# Antibody Fv design against an Alistipes DUF1735 domain-containing protein

The starting design is an antibody Fv that sits on its target, a DUF1735 domain-containing protein from Alistipes, mainly through CDR-H2, the adjoining framework and CDR-H3. CDR-L1 and CDR-L3 complete the interface. All structures and binding outcomes here come from a model, and none has been measured.

Target sequence: MRTIVTFFSVLLLACGAASCQKADSERPWGSAVIYMPQAGYTPYAVPNGGTAQQSNKNYRIDTQAGKVHIFLGIYRAGLAELQAYTVSVSVGSTPLDGTVLLPGRAYTLPSSVSCPDGKRDATFFLTVDIAYLKANADKDFSLPVTISDPTRYALNDKLTTTQVRIDTSELLSKEGL

Starting design: VH: QVQLVQSGAEVKKPGSSVKVSCKASGGTFSKHIVSWVRQAPGQGLEWMGWIIPKYGLANYAQKFQGRVIITADESSNTAYMELNSLKSEDTAVYYCAKNPRPILDQPGGFHDIILDIWGQGTMVTVSS VL: DIVLTQTPLSLPVSLGDQASISCRSSQSVVDFNGNDLLHWYLQKPGQSPKLLIYKASNRASGVPDRFSGSGSGTDFTLKISRVEAEDLGVYFCSQDTSDGDLTFGAGTKLELK

Numbering is sequential along each chain. Binder residues are labelled VH or VL, and unlabelled residues belong to the target.

VH Leu57 rests on Tyr35 and Ala77, while VH Asn59 hydrogen-bonds to Tyr75 and Arg120. CDR-H3 runs past Pro37, Gly40 and Tyr41. VL Phe32 lies against Phe71, and VL Asp99 and VL Asp101 form salt bridges with Lys119 and Arg120. Each step mutates the incumbent, the best design so far.

## Step 1: VH L57I + VH L104Y

Set against the starting design, the VH L57I + VH L104Y variant has far superior predicted binding and becomes the incumbent. VH Ile57 keeps the Tyr35 contact but leaves Ala77. VH Leu104 rested only on Gly40, whereas the tyrosine also reaches Tyr41 and hydrogen-bonds to the Pro37 backbone. The pose shifts, bringing VH His111 onto Tyr35. A ring with a polar tip plausibly suits this loop's exposed backbone, though the two mutations share the credit.

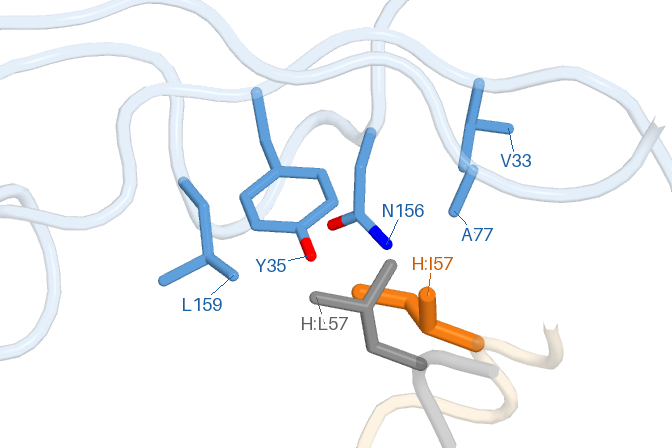
VH L57I near Tyr35 and Ala77, with the old side chain gray, the new one orange and target residues blue. Dashes in these pictures mark polar contacts in a single prediction; the text follows the consensus of the predictions, so the two can differ.

## Step 2: VH I57V + VH N59T

VH I57V + VH N59T is a predicted regression from the incumbent. VH Val57 still touches Tyr35. VH Thr59 lies against Tyr75 and Arg120 without the asparagine's hydrogen bonds, perhaps because its hydroxyl cannot reach as far as the amide. The pose moves, and VH Tyr104 loses its bond to Pro37.

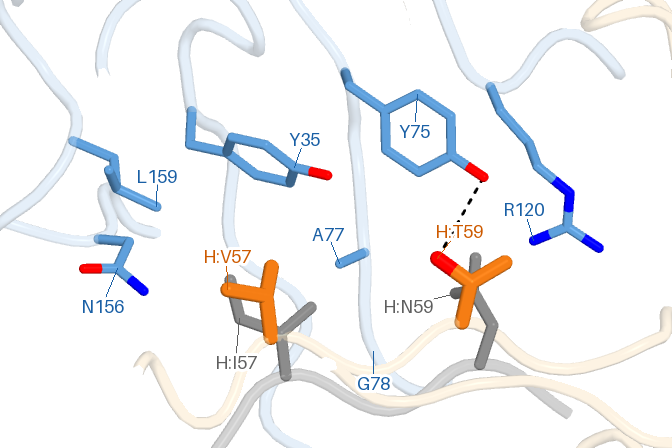
VH N59T and VH I57V with Tyr35, Tyr75 and Arg120.

## Step 3: VH D105Q + VL F32L

In the model, VH D105Q + VL F32L appears to leave the binder better at binding, and both mutations are carried forward. VH residue 105 has no stable target contact before or after. VL Leu32 exchanges the phenylalanine's contact with Phe71 for one with Thr123. VL Asn33 regains a hydrogen bond to the Lys57 backbone, and VL Asp99 no longer sits near the like-charged Asp121. The smaller side chain may let the VL loops settle, but the removed VH charge could also matter.

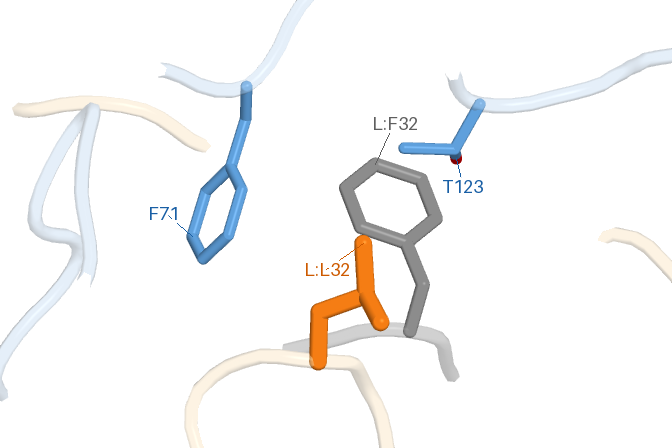
VL F32L beside Phe71 and Thr123.

## Step 4: VH I57N + VL N33L

The VH I57N + VL N33L variant is predicted to bind far less well than the incumbent, and the model cannot place it reliably. The pair puts a polar amide where VH Ile57 meets the Tyr35 ring and removes the amide that bonds VL Asn33 to the Lys57 backbone. Either mismatch could be responsible.

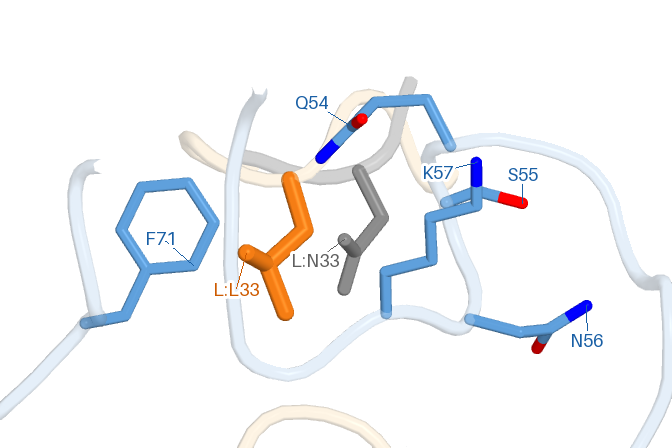
VL N33L with Ser55, Asn56 and Lys57.

## Step 5: VH A58D + VH H111T

For VH A58D + VH H111T, the prediction is a regression. VH Asp58 retains the alanine's contact with Trp29 and its backbone bond to Gly78. VH His111 hydrogen-bonded to Tyr35 and nestled against Tyr35, Pro37 and Tyr75, but the short threonine holds none of these. Losing the ring is the likelier cause, although a charge beside Trp29 may add to it.

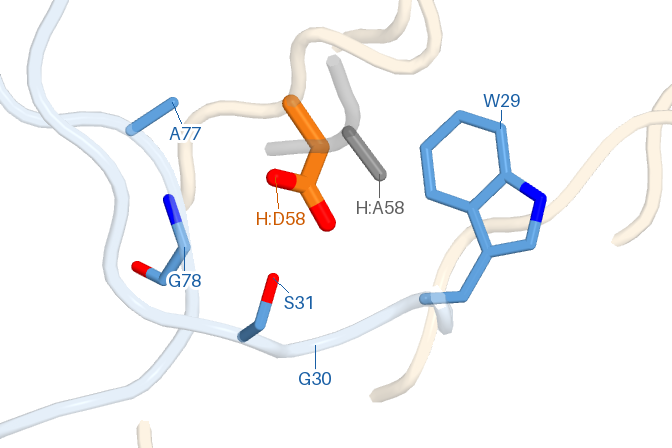
VH A58D near Trp29 and Gly78.

## Step 6: VH I57M + VH Q106L

VH I57M + VH Q106L leaves the modelled binder far worse at binding, with no dependable pose. Methionine is hydrophobic, but longer and more flexible than the isoleucine on Tyr35. VH Gln106 bonds to Tyr41 through its backbone, which leucine could in principle do too, so the known contacts do not explain a drop this large.

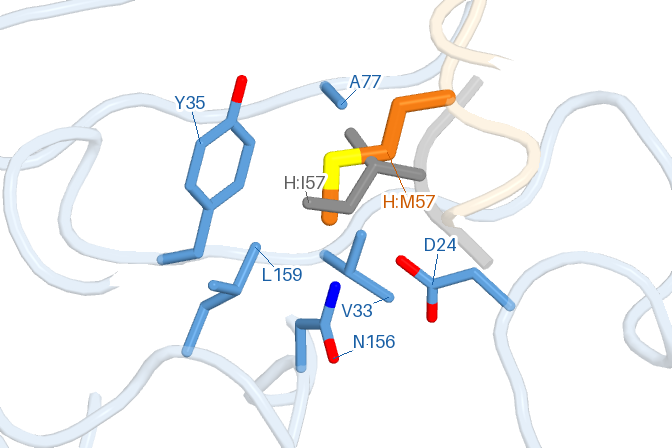
VH I57M among Val33, Tyr35, Ala77 and Leu159.

## Step 7: VH I57F + VL K55N

Against the incumbent, predicted binding of VH I57F + VL K55N is far inferior, and its placement is uncertain. VL Lys55 only grazes Asn56, so suspicion falls on VH Phe57, whose ring may be too bulky for the space beside Tyr35.

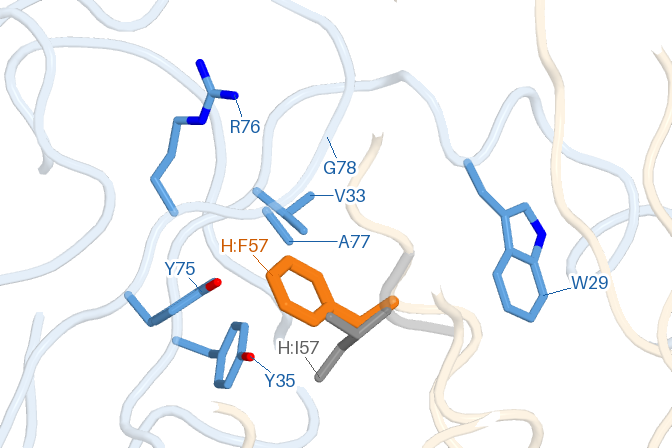
VH I57F laid onto the earlier design's pose, with Trp29, Tyr35, Tyr75 and Ala77.

## Step 8: VH G108L + VL N33T

VH G108L + VL N33T registers as a large regression in predicted binding. VH Leu108 reaches Phe71 but gives up the glycine's backbone bond to Tyr41. VL Thr33 loses the asparagine's hold on Ser55, Asn56 and Lys57. The pose shifts and the salt bridge from VL Asp101 to Arg120 breaks. The new hydrophobic contact seems a poor trade for these polar ones.

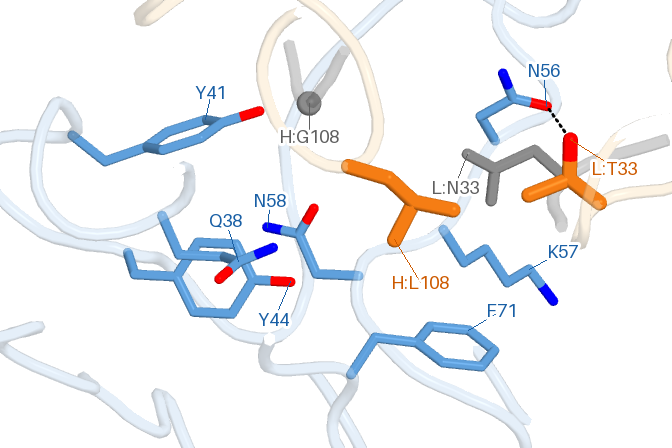
VL N33T and VH G108L with Tyr41, Asn56, Lys57 and Phe71.

## Step 9: VH A58P + VH Y104H

In the model, VH A58P + VH Y104H appears to leave binding about the same, so the incumbent stays. VH Pro58 keeps the backbone bond to Gly78 but leaves Trp29. VH His104 holds Tyr41 without the tyrosine's Gly40 contact or Pro37 bond. In a shifted pose, VH Gly108 gains a backbone bond to Gln38 and VH Phe110 moves from Pro37 to Phe71, which may offset the losses.

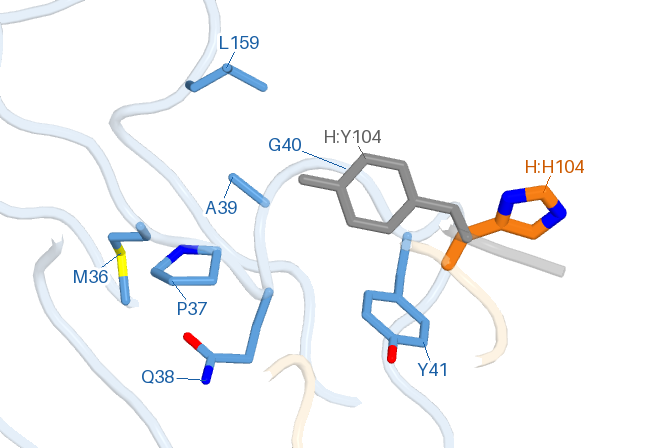
VH Y104H with Pro37, Gly40 and Tyr41.

## Step 10: VH A58I + VL N58S

The VH A58I + VL N58S variant has inferior predicted binding. VH Ile58 preserves the backbone bond to Gly78, but the Trp29 contact goes and the pose moves. VL residue 58 has no lasting target contact in either form. A branched side chain may fit poorly at VH 58, though the contacts offer little explanation.

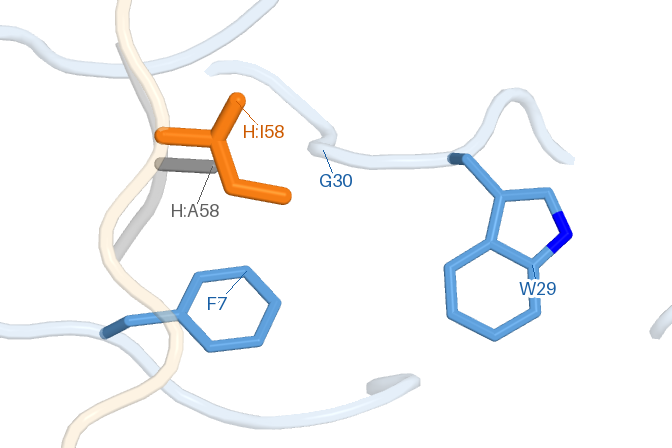
VH A58I near Trp29 and Gly30.

## Step 11: VH Y55S + VH I103D

VH Y55S + VH I103D is computed to be a regression. VH Tyr55 lay against Lys158 and Leu159 and made a backbone bond to Asn156, all of which the serine loses. VH Asp103, like the isoleucine, just brushes Tyr41, but neighbouring VH Tyr104 comes off that ring. The loss of aromatic packing probably outweighs the new contacts around Arg120 and Asp121.

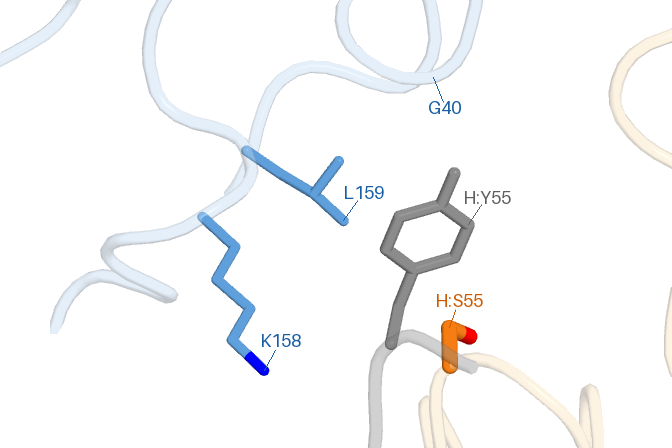
VH Y55S beside Lys158 and Leu159.

## Step 12: VH I57E + VL D99R

VH I57E + VL D99R makes the binder far worse in the model, which finds no convincing pose. Glutamate brings a charge to the hydrophobic contact with Tyr35. Arginine replaces the salt-bridge partner of Lys119 with a charge expected to repel it. Either could be enough.

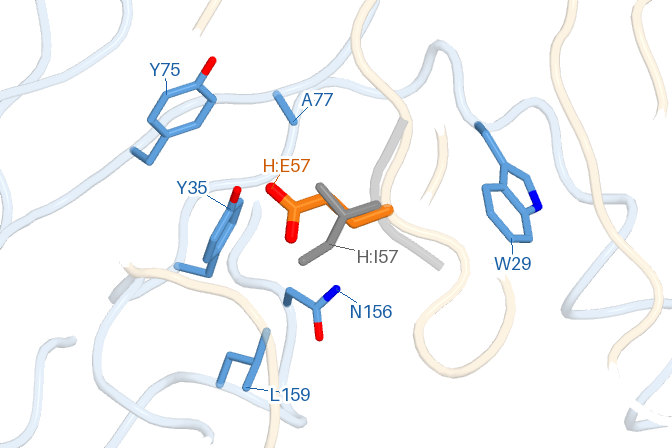
VH I57E laid onto the earlier design's pose, with Tyr35, Ala77 and Leu159.

## Step 13: VH Y55A + VL D101E

Compared with the incumbent, VH Y55A + VL D101E is predicted to bind far more weakly. VH Ala55 keeps the backbone bond to Asn156 but cannot reach Lys158 or Leu159. VL Glu101 maintains the Arg120 salt bridge, while VL Ser98 loses its hydrogen bond to Asp121. As in step 11, the missing ring is a likely cost, and the longer acid may also disturb CDR-L3.

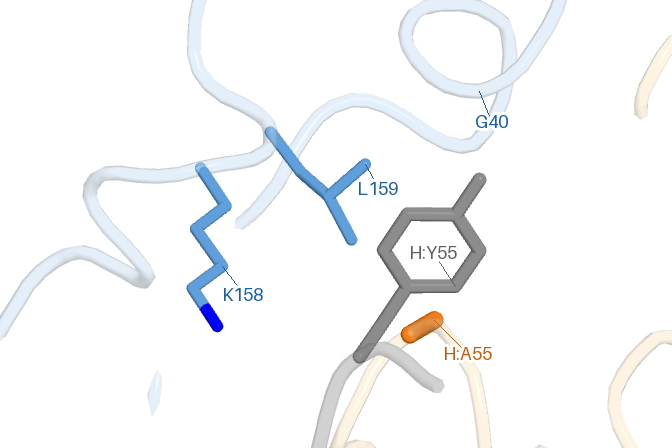
VH Y55A beside Lys158 and Leu159.

## Step 14: VH A58P + VH Y104F

The prediction for VH A58P + VH Y104F is a large regression. VH Pro58 again keeps Gly78 and leaves Trp29. VH Phe104 touches Gly40, Tyr41 and Leu159 but cannot hydrogen-bond to Pro37, and VH Phe110 and VH His111 both come off that proline. This variant differs from step 9 only at VH 104, so histidine clearly outperforms phenylalanine in this background. Since histidine also lacks the Pro37 bond, ring polarity may matter more than that particular bond.

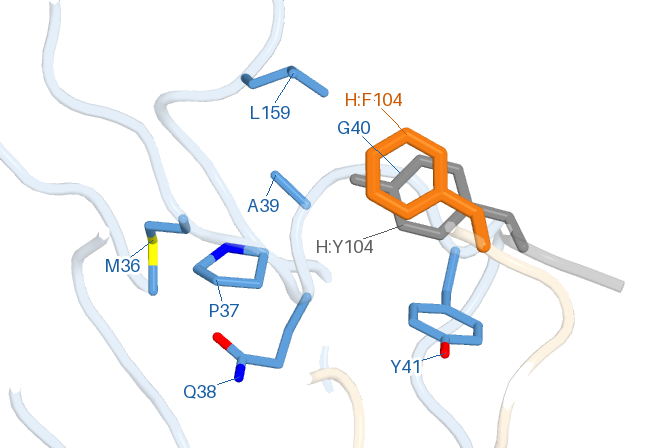
VH Y104F with Pro37, Gly40, Tyr41 and Leu159.

## Step 15: VH H111F + VL S98D

In the model, VH H111F + VL S98D appears to leave the binder far worse, and no trustworthy pose emerges. Phenylalanine keeps a ring at VH 111 but cannot supply the histidine's hydrogen bond to Tyr35. VL Asp98 puts a negative charge where the serine bonded to Asp121, which probably causes repulsion.

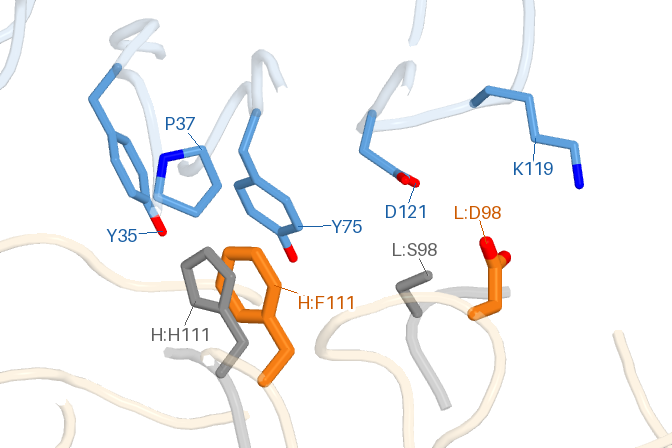
VH H111F and VL S98D with Tyr35, Pro37, Tyr75 and Asp121.

## Step 16: VH T28S + VL S98G

The VH T28S + VL S98G variant has superior predicted binding and replaces the incumbent. VH residue 28 makes no persistent target contact either way. VL Gly98 gives up the serine's bond and only skims Asp121. Elsewhere, VH Gly109 gains a backbone bond to Asn58, VH Ala72 meets Trp29, and VL Asn33 rests against Lys57. Glycine may give the loops room to adjust, but neither mutation is tested alone.

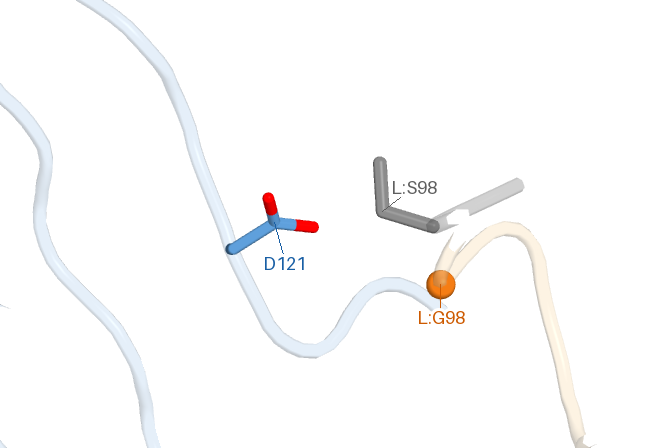
VL S98G beside Asp121.

## The final design

The best design overall comes from step 16 and carries VH T28S + L57I + L104Y + D105Q and VL F32L + S98G. It is predicted to bind far better than the starting design, with a confidently modelled interface.

Final design: VH: QVQLVQSGAEVKKPGSSVKVSCKASGGSFSKHIVSWVRQAPGQGLEWMGWIIPKYGIANYAQKFQGRVIITADESSNTAYMELNSLKSEDTAVYYCAKNPRPIYQQPGGFHDIILDIWGQGTMVTVSS VL: DIVLTQTPLSLPVSLGDQASISCRSSQSVVDLNGNDLLHWYLQKPGQSPKLLIYKASNRASGVPDRFSGSGSGTDFTLKISRVEAEDLGVYFCSQDTGDGDLTFGAGTKLELK

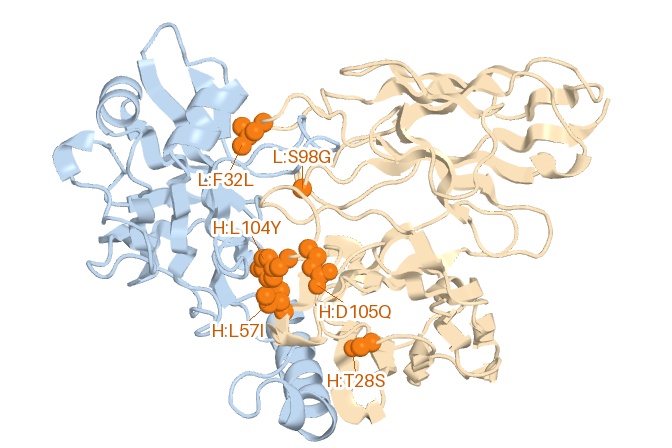
The whole final complex, with the target pale blue, the binder pale orange and side chains that differ from the start as orange spheres.

## What the target wants

Because every step pairs mutations, preferences at single positions are inferences. Around Tyr35, the predictions favor a compact, branched hydrophobe at VH 57, with isoleucine the best seen, and histidine at VH 111 for both packing and hydrogen bonding. They favor tyrosine at VH 55 against Lys158 and Leu159, alanine at VH 58, and asparagine at VH 59 for Tyr75 and Arg120. The loop from Pro37 to Tyr41 suits a polar aromatic at VH 104 and glycine at VH 108.

On the VL side, the predictions favor leucine at VL 32, asparagine at VL 33 for the Lys57 backbone, glycine at VL 98, and aspartates at VL 99 and VL 101 facing Lys119 and Arg120. They argue against polar, charged, long or aromatic replacements at VH 57, trimming the ring from VH 55 or VH 111, phenylalanine at VH 104, and like charges opposite Lys119 or Asp121.